# A minibinder against gamma-glutamylaminecyclotransferase

The surface covered by this binder is a patchwork of helices, strands and loops, with aromatic, aliphatic, polar and charged side chains. It belongs to gamma-glutamylaminecyclotransferase from Percomorphaceae, and the sequence shown may be a single domain of that protein.

Target sequence: MARVLFYGTLKKGQPNYHHVLNRNNGNAEFLATAITIQRYPLVIATKDNIPFLLNLPGQGQRVHGELYQVDEKMLKYLDIFESVPNLYQRTVEEVEITEWAGKEEEKPPGRTIDAFVYSTTAYQPSWLSLPTYKSYDSYGDHGLTYVCEED

The starting design is a helical minibinder of 90 residues: QEEDFEISEEQEESLYEMLRHNIKAAKDKFGEDRKEAAFKIVKFFLEYLKDYETEETEKLYKELKKEMKKGNPSKKKLKRLLVKILAKVF

Here is the predicted structure of the unmutated complex.
């Protein structure tokens, strides 16, 4: 079992959440809401309004997300979904639990826990001038709704 | 041909959406047209999936590689074949 923080389109209520719920992709259990200890730029970039977490520690803001426990099958699916290592990389990050929702016997003794986070080092320099966010919402006031293009 | 693989409609839709996500991101990130992005993503996944090739999926891998070598590969066929391989891996 592994812990993963979702900060983007995979979060509950966001456009790709159904991938997390699909049992054919593996199992995922919601554990908590959490915030990264380290600051990272979370930007919405490109004409398709894709959220990117830039692997630039110390820049941007502490990023809000949803913490899940996933099995090995789901972790492999997520790596494929995020196109690791072509588009994103998976790193271990310390996150601060804001509200625990898992089983009480599984609650960590401290306020922080290690989790996998997907980020990118392959970003355009112009993205560094974009607004950063604490929390991503495709339908938020910024008006940059995630584009789900059909083929 | 593909009679050995049964996938649910939900799984198939999920995998196509995952591919669409990857192709879109590659197109946007690398500035390529949609065909070039699709080809790059299929090529990337084929390299990743080499470690998961089995005798059961051998025909699908061969067919995908054959389509990729064509002068004008069909994006729909590439995506369909890749989805079937991905469904078997999971």
């Amino acid at each position: 079992m592994a812990r993963v923080l979702f900060y983007g389109t995979l979060k509950k209520g966001q456009p790709n959440y159904h991938h997390v719920l699909n049992r054919n992709n593996g199992n995922a259990e919601f554990l908590a809401t959490a915030i990264t200890i380290q600051r990272y730029p979370l930007v919405i970039a490109t004409k398709d309004n894709i959220p990117f977490l830039l692997n630039l520690p110390g820049q941007g803001q502490r990023v809000h997300g949803e913490l899940y426990q996933v099995d090995e099958k789901m972790l492999k699916y997520l790596d494929i979904f995020e196109s690791v290592p072509n588009l994103y990389q998976r790193t271990v990050e310390e996150v601060e639990i804001t509200e625990w929702a898992g089983k009480e016997e599984e609650k960590p003794p401290g306020r922080t826990i290690d989790a996998f986070v997907y980020s990118t080092t392959a970003y355009q320099p112009s993205w560094l001038s974009l607004p950063t966010y604490k929390s991503y919402d495709s339908y938020g006031d910024h008006g940059l709704t995630y584009v789900c293009e059909e083929d | 041909q593909e009679e050995d693989f049964e996938i649910s409609e939900e799984q198939e839709e999920s995998l196509y959406e995952m591919l669409r996500h990857n192709i879109k991101a590659a197109k946007d990130k690398f500035g390529e047209d949609r065909k070039e992005a699709a080809f790059k993503i299929v090529k990337f996944f084929l390299e990743y999936l080499k470690d998961y090739e089995t005798e059961e999926t051998e025909k699908l891998y061969k067919e995908l590689k054959k389509e990729m070598k064509k002068g004008n590969p069909s994006k729909k066929k590439l995506k369909r074949l890749l989805v079937k391989i991905l469904a078997k891996v999971f």

Nothing here is measured in an assay; all structures and effects on binding are computed. Each step makes one or more mutations in the template, meaning the best design so far. Mutations are always in the binder.

## Along the binder's first helix

The first step is Met18→Glu + Arg20→Tyr + Lys29→Gly, all in helix 1. The starting design cannot be placed reliably on the target, so these residues have no known partners. Would this variant be expected to bind less well than the template?

Yes, it is predicted to bind less well, and it is dropped. Its placement is also uncertain, so contacts offer no explanation, and no single mutation can be blamed.

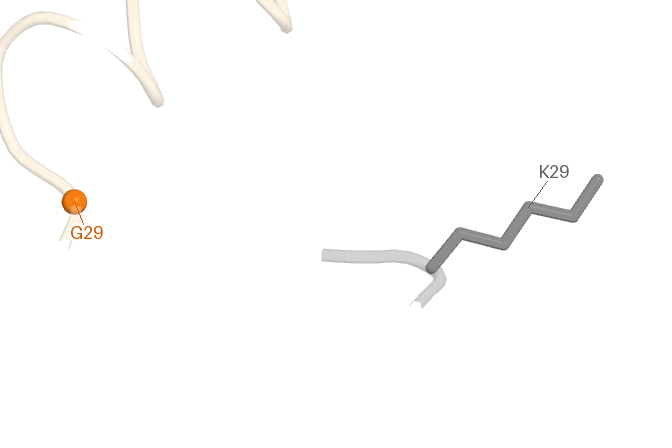
Lys29→Gly, with the old binder laid onto the new pose and no target residue near enough to draw; close-ups show old side chains gray, new ones orange and target residues blue. Here and below, any dashes link polar atoms that lie close in one sampled model; the description keeps to bonds found in a majority of the models.

Lys24→Arg exchanges one positive side chain for another in helix 1, where the lysine's contacts are unknown. What verdict would you give it?

Neutral; predicted binding is flat, and lysine stays. Spreading the charge over a guanidinium group does not settle the binder into a definite position.

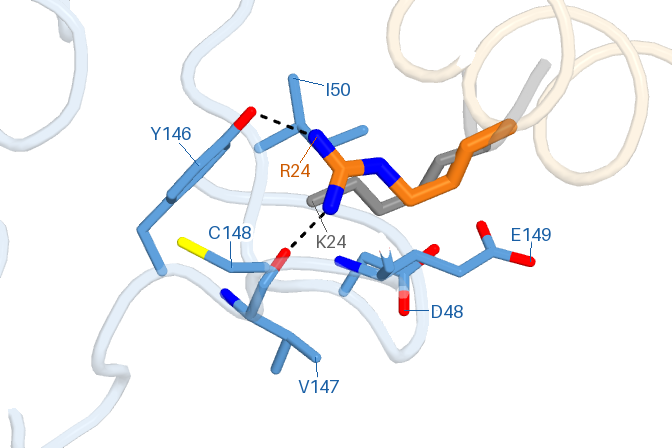
Lys24→Arg near target Asp48, Ile50, Tyr146 and Glu149.

Ser14→Gly removes a small hydroxyl-bearing side chain, with no assigned partner, from helix 1. Does it improve or worsen binding?

Neither; the prediction looks neutral, and serine is kept. Glycine generally destabilizes helices, but a design whose docking remains this uncertain may not reveal such a cost.

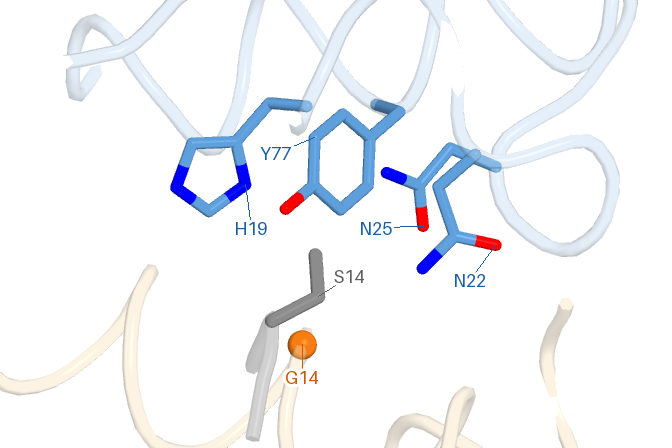
Ser14→Gly near target His19, Asn22, Asn25 and Tyr77.

Glu10→Gly takes a negative charge from the early part of helix 1, again with no established contacts. Would the variant bind less well than the template?

No, it is predicted to bind about as well. Where it sits on the target is unresolved, and the template keeps its glutamate.

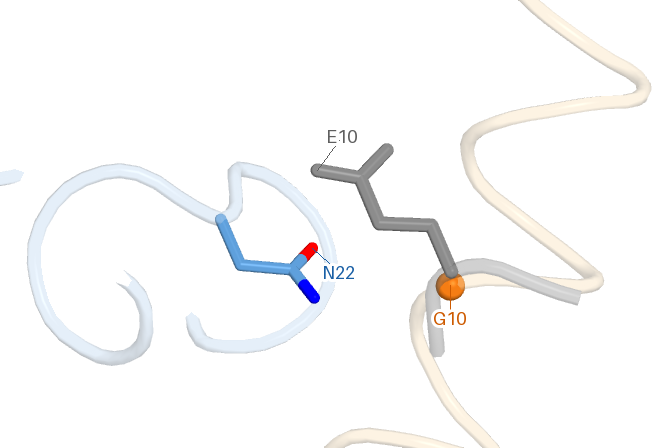
Glu10→Gly near target Asn22.

Arg20→Gly + Lys75→Gln + Leu86→Asn removes positive charges from helices 1 and 4 and makes a hydrophobic position in helix 4 polar. None of the old residues has a known partner. What is your verdict?

Unfavourable; predicted binding goes down, and the set is discarded. There is no trustworthy complex to inspect. Glycine and asparagine are poor helix formers, which may matter, but the mutations cannot be judged separately.

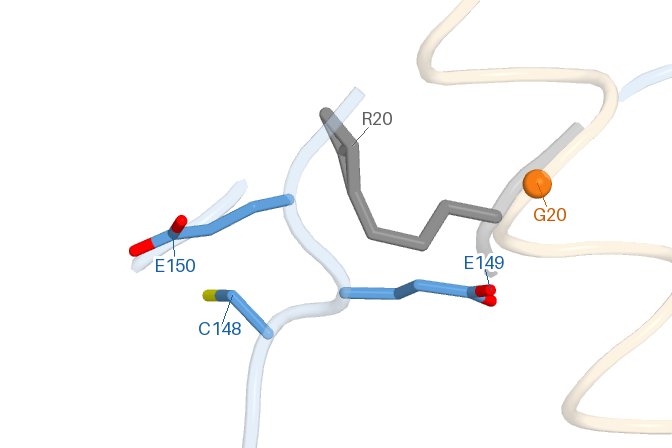
Arg20→Gly near target Cys148, Glu149 and Glu150.

Lys27→Ile puts a branched hydrocarbon in place of a helix 1 lysine whose contacts are undetermined. Can you tell whether this improves or worsens binding?

It does neither in the prediction and is not adopted. Extra hydrophobic surface at this position leaves the docking ambiguous.

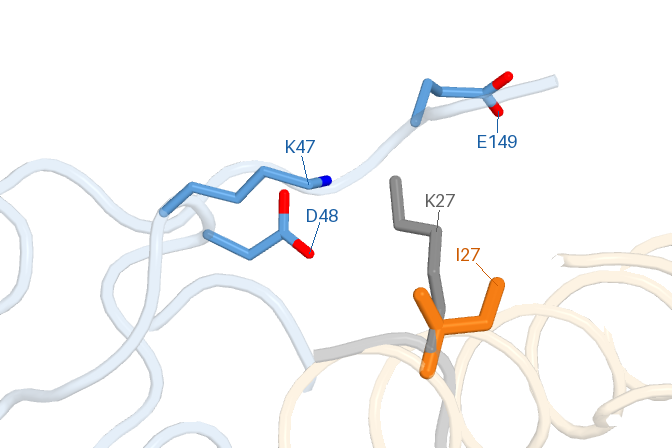
Lys27→Ile near target Lys47, Asp48 and Glu149.

Met18→Ala trims a long, flexible side chain in helix 1 to a methyl group. The methionine has no dependable contacts. Would this variant bind less well than the template?

No, it is predicted to bind better, and it becomes the template. The binder now takes a definite position, with Ala18 against target Tyr77 and Phe81. A likely reading is that the helix needs to come close to these rings and methionine is too bulky to allow it. The earlier glutamate is also larger than alanine, though it came with other mutations.

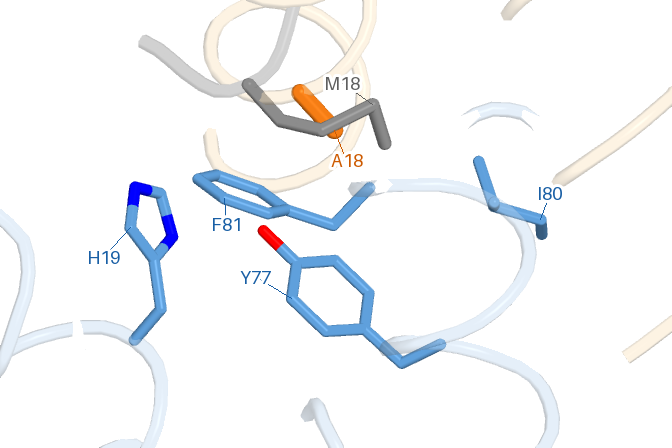
Met18→Ala near target His19, Tyr77, Ile80 and Phe81.

## Around target Ile80 and the loop beyond

Asn22→Gln lengthens an amide side chain in helix 1 by a methylene. The binder's asparagine hydrogen-bonds to the backbone of target Ile80 and Ser83, and to the Ser83 side chain. How would you judge the mutation?

Unfavourable; computed binding falls, and asparagine stays. The variant can no longer be docked with confidence. Backbone partners have little freedom to move, so a longer amide probably fits them poorly.

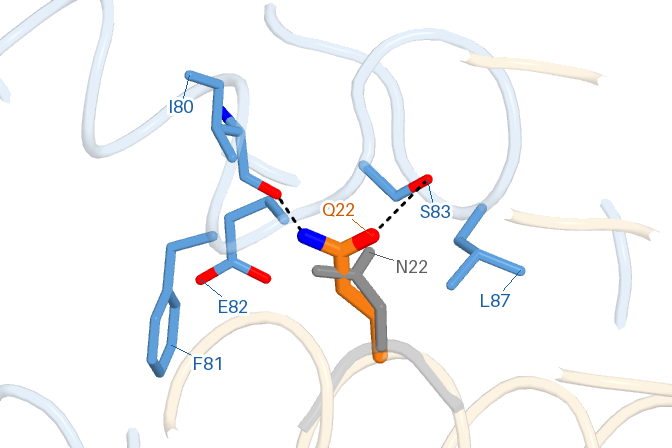
Asn22→Gln near target Ile80, Phe81, Ser83 and Leu87.

Leu86→Glu introduces a carboxylate in helix 4, where the leucine rests against target Ile80. Does binding improve or worsen?

It worsens greatly in the prediction, and leucine is retained. The binder loses its defined placement. A charge pressed against isoleucine would give up water without gaining a partner, which plausibly explains the loss. The earlier set containing Leu86→Asn agrees with a need for hydrophobicity here, without proving it.

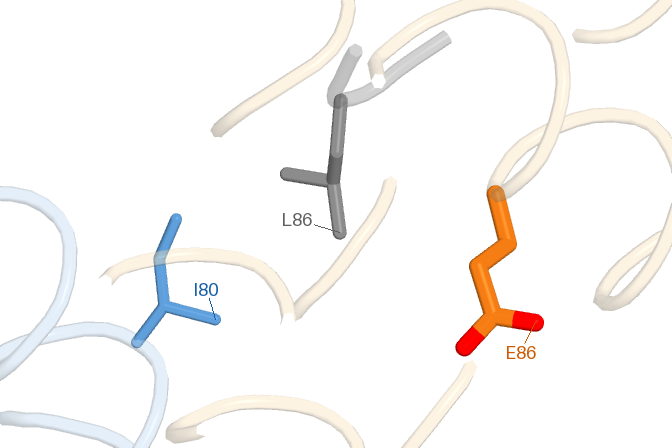
Leu86→Glu near target Ile80, with the variant laid onto the earlier design's pose.

Phe44→Ile replaces a helix 2 ring that lies against target Val84 with a smaller, branched side chain. Would the variant bind less well than the template?

No, modelled binding is better, and Ile44 is carried forward. It touches target Asn86 instead, while binder Lys29 loses its contact with target Trp127. The smaller residue may let helix 2 sit more comfortably against this loop, but the contacts alone do not explain the gain.

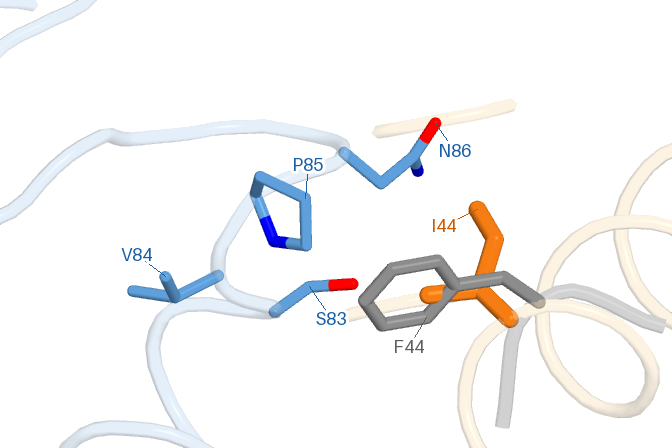
Phe44→Ile near target Ser83, Val84, Pro85 and Asn86.

## From target His19 across to Leu87

Glu17→Gln neutralizes a helix 1 residue that hydrogen-bonds to target His18 and His19 and also leans on His19. What verdict does it earn?

Neutral; predicted binding holds level, and glutamate remains. Glutamine still touches target His19 but loses the hydrogen bonds. Target Glu149 meanwhile trades a salt bridge with binder Arg34 for hydrogen bonding and packing with binder His21. Either these changes offset one another, or the lost bonds contribute little.

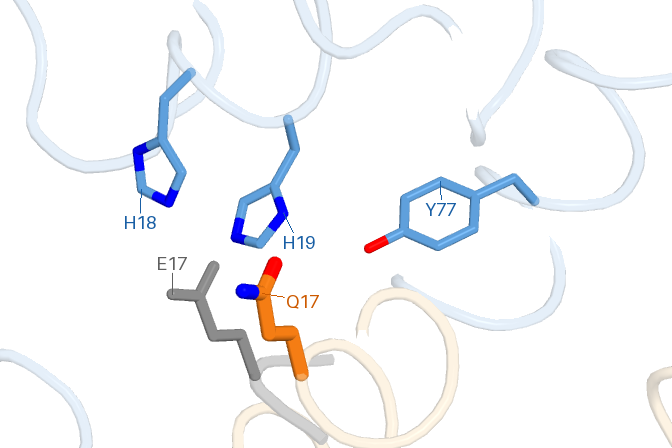
Glu17→Gln near target His18, His19 and Tyr77.

Ala25→Val enlarges a helix 1 side chain that touches target Leu87. Will it improve or worsen binding?

It improves predicted binding by a large margin and joins the template. Valine keeps the Leu87 contact and reaches target Phe52, probably filling hydrophobic space that alanine leaves empty. Binder Lys24 now meets target Ile50, and binder His21 takes over from Arg34 at target Glu149, while binder Glu17 loses its hydrogen bond to target His19. The same exchange at Glu149 accompanies the neutral Glu17→Gln, which points to the new packing as the likelier cause.

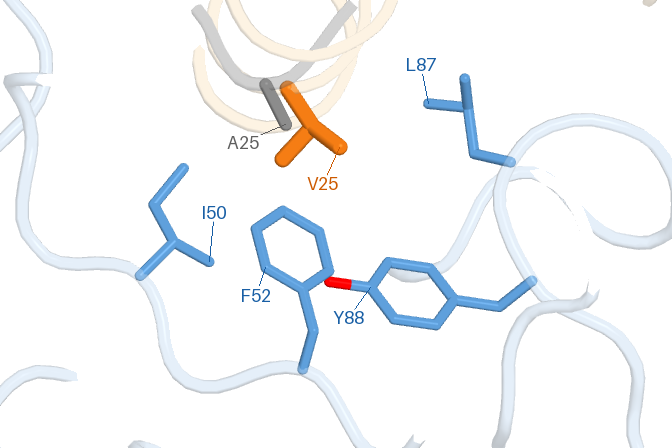
Ala25→Val near target Ile50, Phe52, Leu87 and Tyr88.

Asn22→Gln is now made in the template containing Ile44 and Val25. Here the binder's asparagine hydrogen-bonds to the backbone of target Ile80 and Phe81 and rests on Ser83. Would glutamine bind less well in this setting?

Yes, the prediction is again weaker, and asparagine stays. Glutamine keeps the bond to target Ile80, bonds to Ser83 and touches Leu87, but it loses the Phe81 backbone. Binder Lys29 also stops packing against target Thr120. With the same result in both templates, the reach of the shorter amide seems to matter more than added contacts.

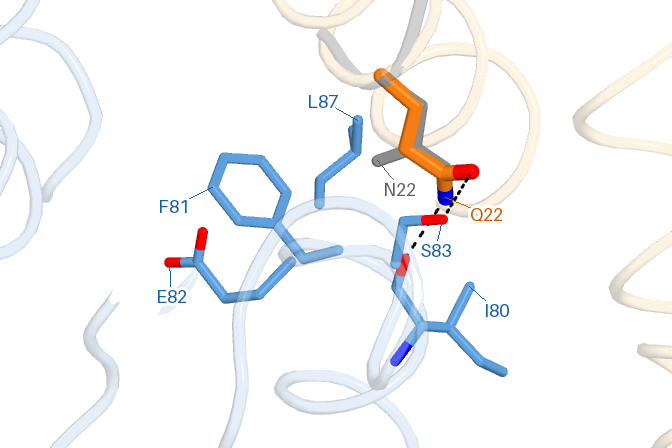
Asn22→Gln beside target Ile80, Phe81, Glu82, Ser83 and Leu87.

Phe30→Tyr adds a hydroxyl to a helix 1 ring that sits against target Leu87. What is the verdict on this step?

Neutral; computed binding is flat, and phenylalanine is kept. Tyrosine only grazes target Leu87 and Ala122. Binder Arg20 loses contact with target Asp151, as does binder Lys24 with target Ile50, so the interface appears to tolerate some loosening at these places.

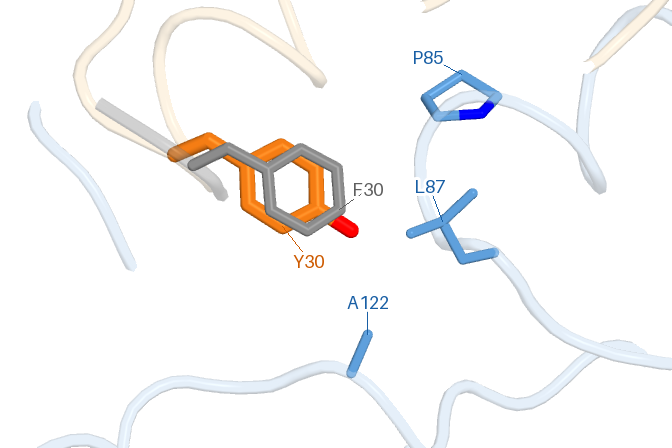
Phe30→Tyr near target Pro85, Leu87 and Ala122.

Tyr48→Thr shrinks a helix 2 residue that makes no lasting contact with the target. Does it help or hurt binding?

Neither; it is predicted to be neutral, and the template is unchanged. Threonine finds no consistent partner either, so the position probably lies outside the interface.

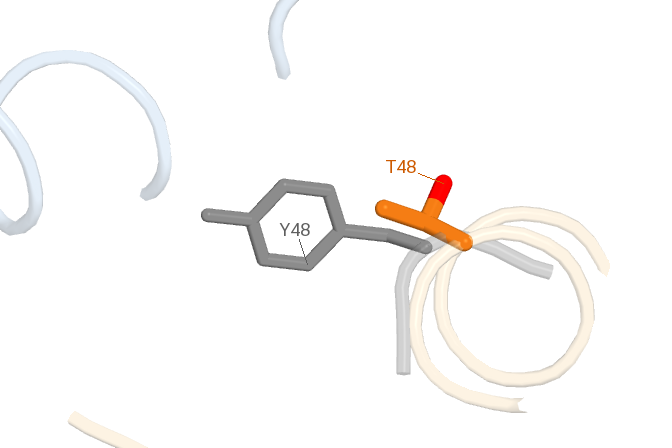
Tyr48→Thr, with no target residue close enough to draw.

## Beside target Tyr77

Ala18→Tyr places a large ring where the helix 1 alanine meets target Tyr77 and Phe81. Would the variant bind less well than the template?

Yes, it is expected to bind less well, so alanine remains. Tyrosine keeps those partners, adds target His19 and Ile80, and hydrogen-bonds to target Asn25. However, binder Ser14 loses its backbone hydrogen bond to target Tyr77, and binder Asn22 comes away from target Ser83. As with methionine, bulk probably props the helix away from the surface. A residue can gain contacts at its neighbours' expense.

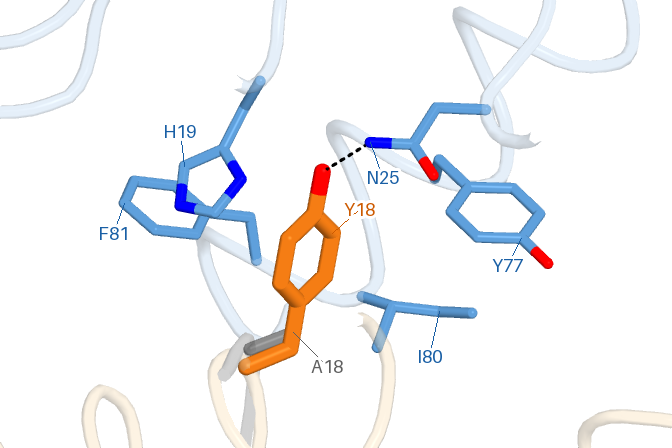
Ala18→Tyr near target His19, Asn25, Tyr77, Ile80 and Phe81.

Ser14→Ala removes a hydroxyl from helix 1. The serine hydrogen-bonds to target Asn25 through its side chain and to target Tyr77 through its backbone. What verdict would you give?

Neutral; modelled binding is about the same, and serine stays. Alanine preserves the backbone bond and nestles against Tyr77, which may make up for losing Asn25.

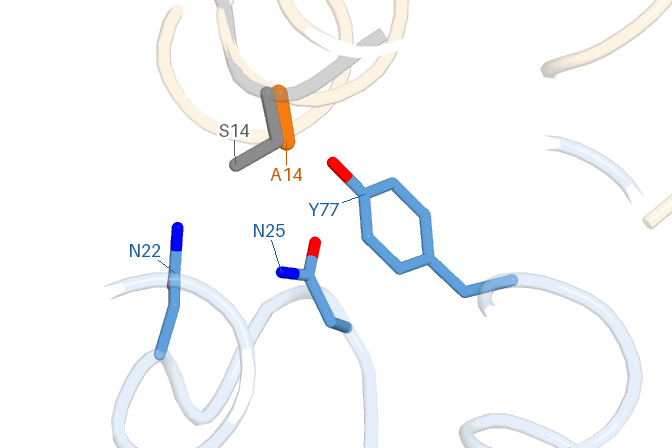
Ser14→Ala near target Asn22, Asn25 and Tyr77.

## Facing target Thr46 and Phe52

Asp28→Ala + Lys29→Leu + Tyr48→Thr alters helices 1 and 2. Binder Asp28 hydrogen-bonds to target Thr46, forms a salt bridge with Lys47, and lies against Thr46, Ile50 and the like-charged Asp48. Binder Lys29 touches target Phe52 and Thr120, and hydrogen-bonds to Thr120 and the backbone of Leu87 and Ala122. Binder Tyr48 has no regular partner. Does the combination improve or worsen binding?

It improves predicted binding, and the whole set is kept. Ala28 fits against target Thr46, Phe52 and Trp127, and its backbone bonds to Gln124. Leu29 meets target Phe52, Leu87, Ala122 and Trp127, while binder Thr48 remains unengaged. Elsewhere, binder His21 gains a hydrogen bond to target Glu82, Lys24 a salt bridge with target Glu150, and Val25 contact with target Tyr88. Binder Leu15 leaves target Tyr77, and Arg20 leaves target Glu149 and Asp151.

Nonpolar side chains probably suit this aromatic patch better than charges do, and repulsion from target Asp48 may be relieved. Tyr48→Thr is neutral alone, which suggests that the helix 1 pair is responsible, but their shares cannot be separated.

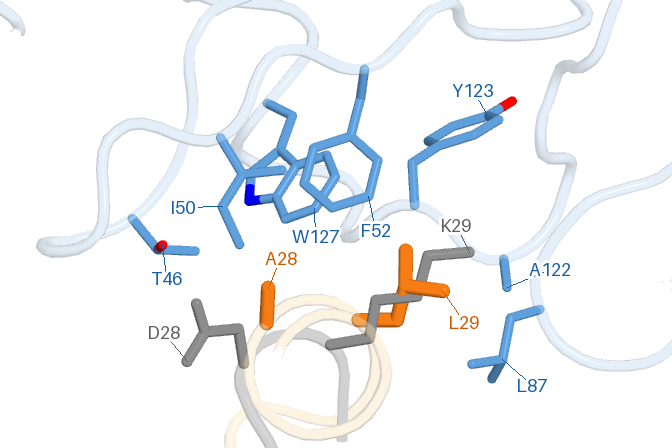
Lys29→Leu + Asp28→Ala near target Thr46, Phe52, Leu87, Ala122 and Trp127.

## The interface as a whole

The best design carries Met18→Ala + Ala25→Val + Asp28→Ala + Lys29→Leu + Phe44→Ile + Tyr48→Thr. It is predicted to bind far better than the starting design, and its interface is modelled with confidence.

Its sequence: QEEDFEISEEQEESLYEALRHNIKVAKALFGEDRKEAAFKIVKIFLETLKDYETEETEKLYKELKKEMKKGNPSKKKLKRLLVKILAKVF

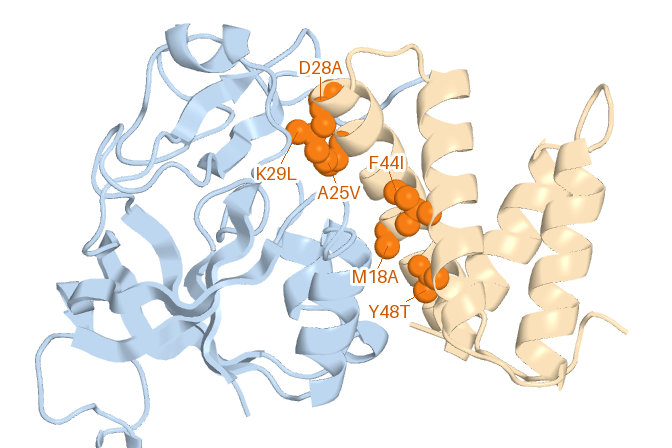
The final complex, with the target pale blue, the binder pale orange and side chains that differ from the start as orange spheres.

The predictions favour a binder that lays helix 1 closely along the target's hydrophobic residues, with each side chain sized to its site. That means alanine at binder position 18, against target Tyr77 and Phe81, and valine at 25, against target Phe52, Leu87 and Tyr88. Alanine at 28 and leucine at 29, tested only together, extend this face to target Trp127. From the other helices, the predictions favour leucine at 86 against target Ile80, and isoleucine over phenylalanine at 44.

Among the binder's polar residues, the clearest preference is for the short amide of Asn22, bonded to the target's backbone. Binder His21 and Lys24 engage the target's acidic residues, though their contributions are not isolated. Positions 14, 17, 30 and 48 tolerate the mutations tried. The changes to avoid, according to the predictions, are bulk at 18, a longer amide at 22 and a negative charge at 86.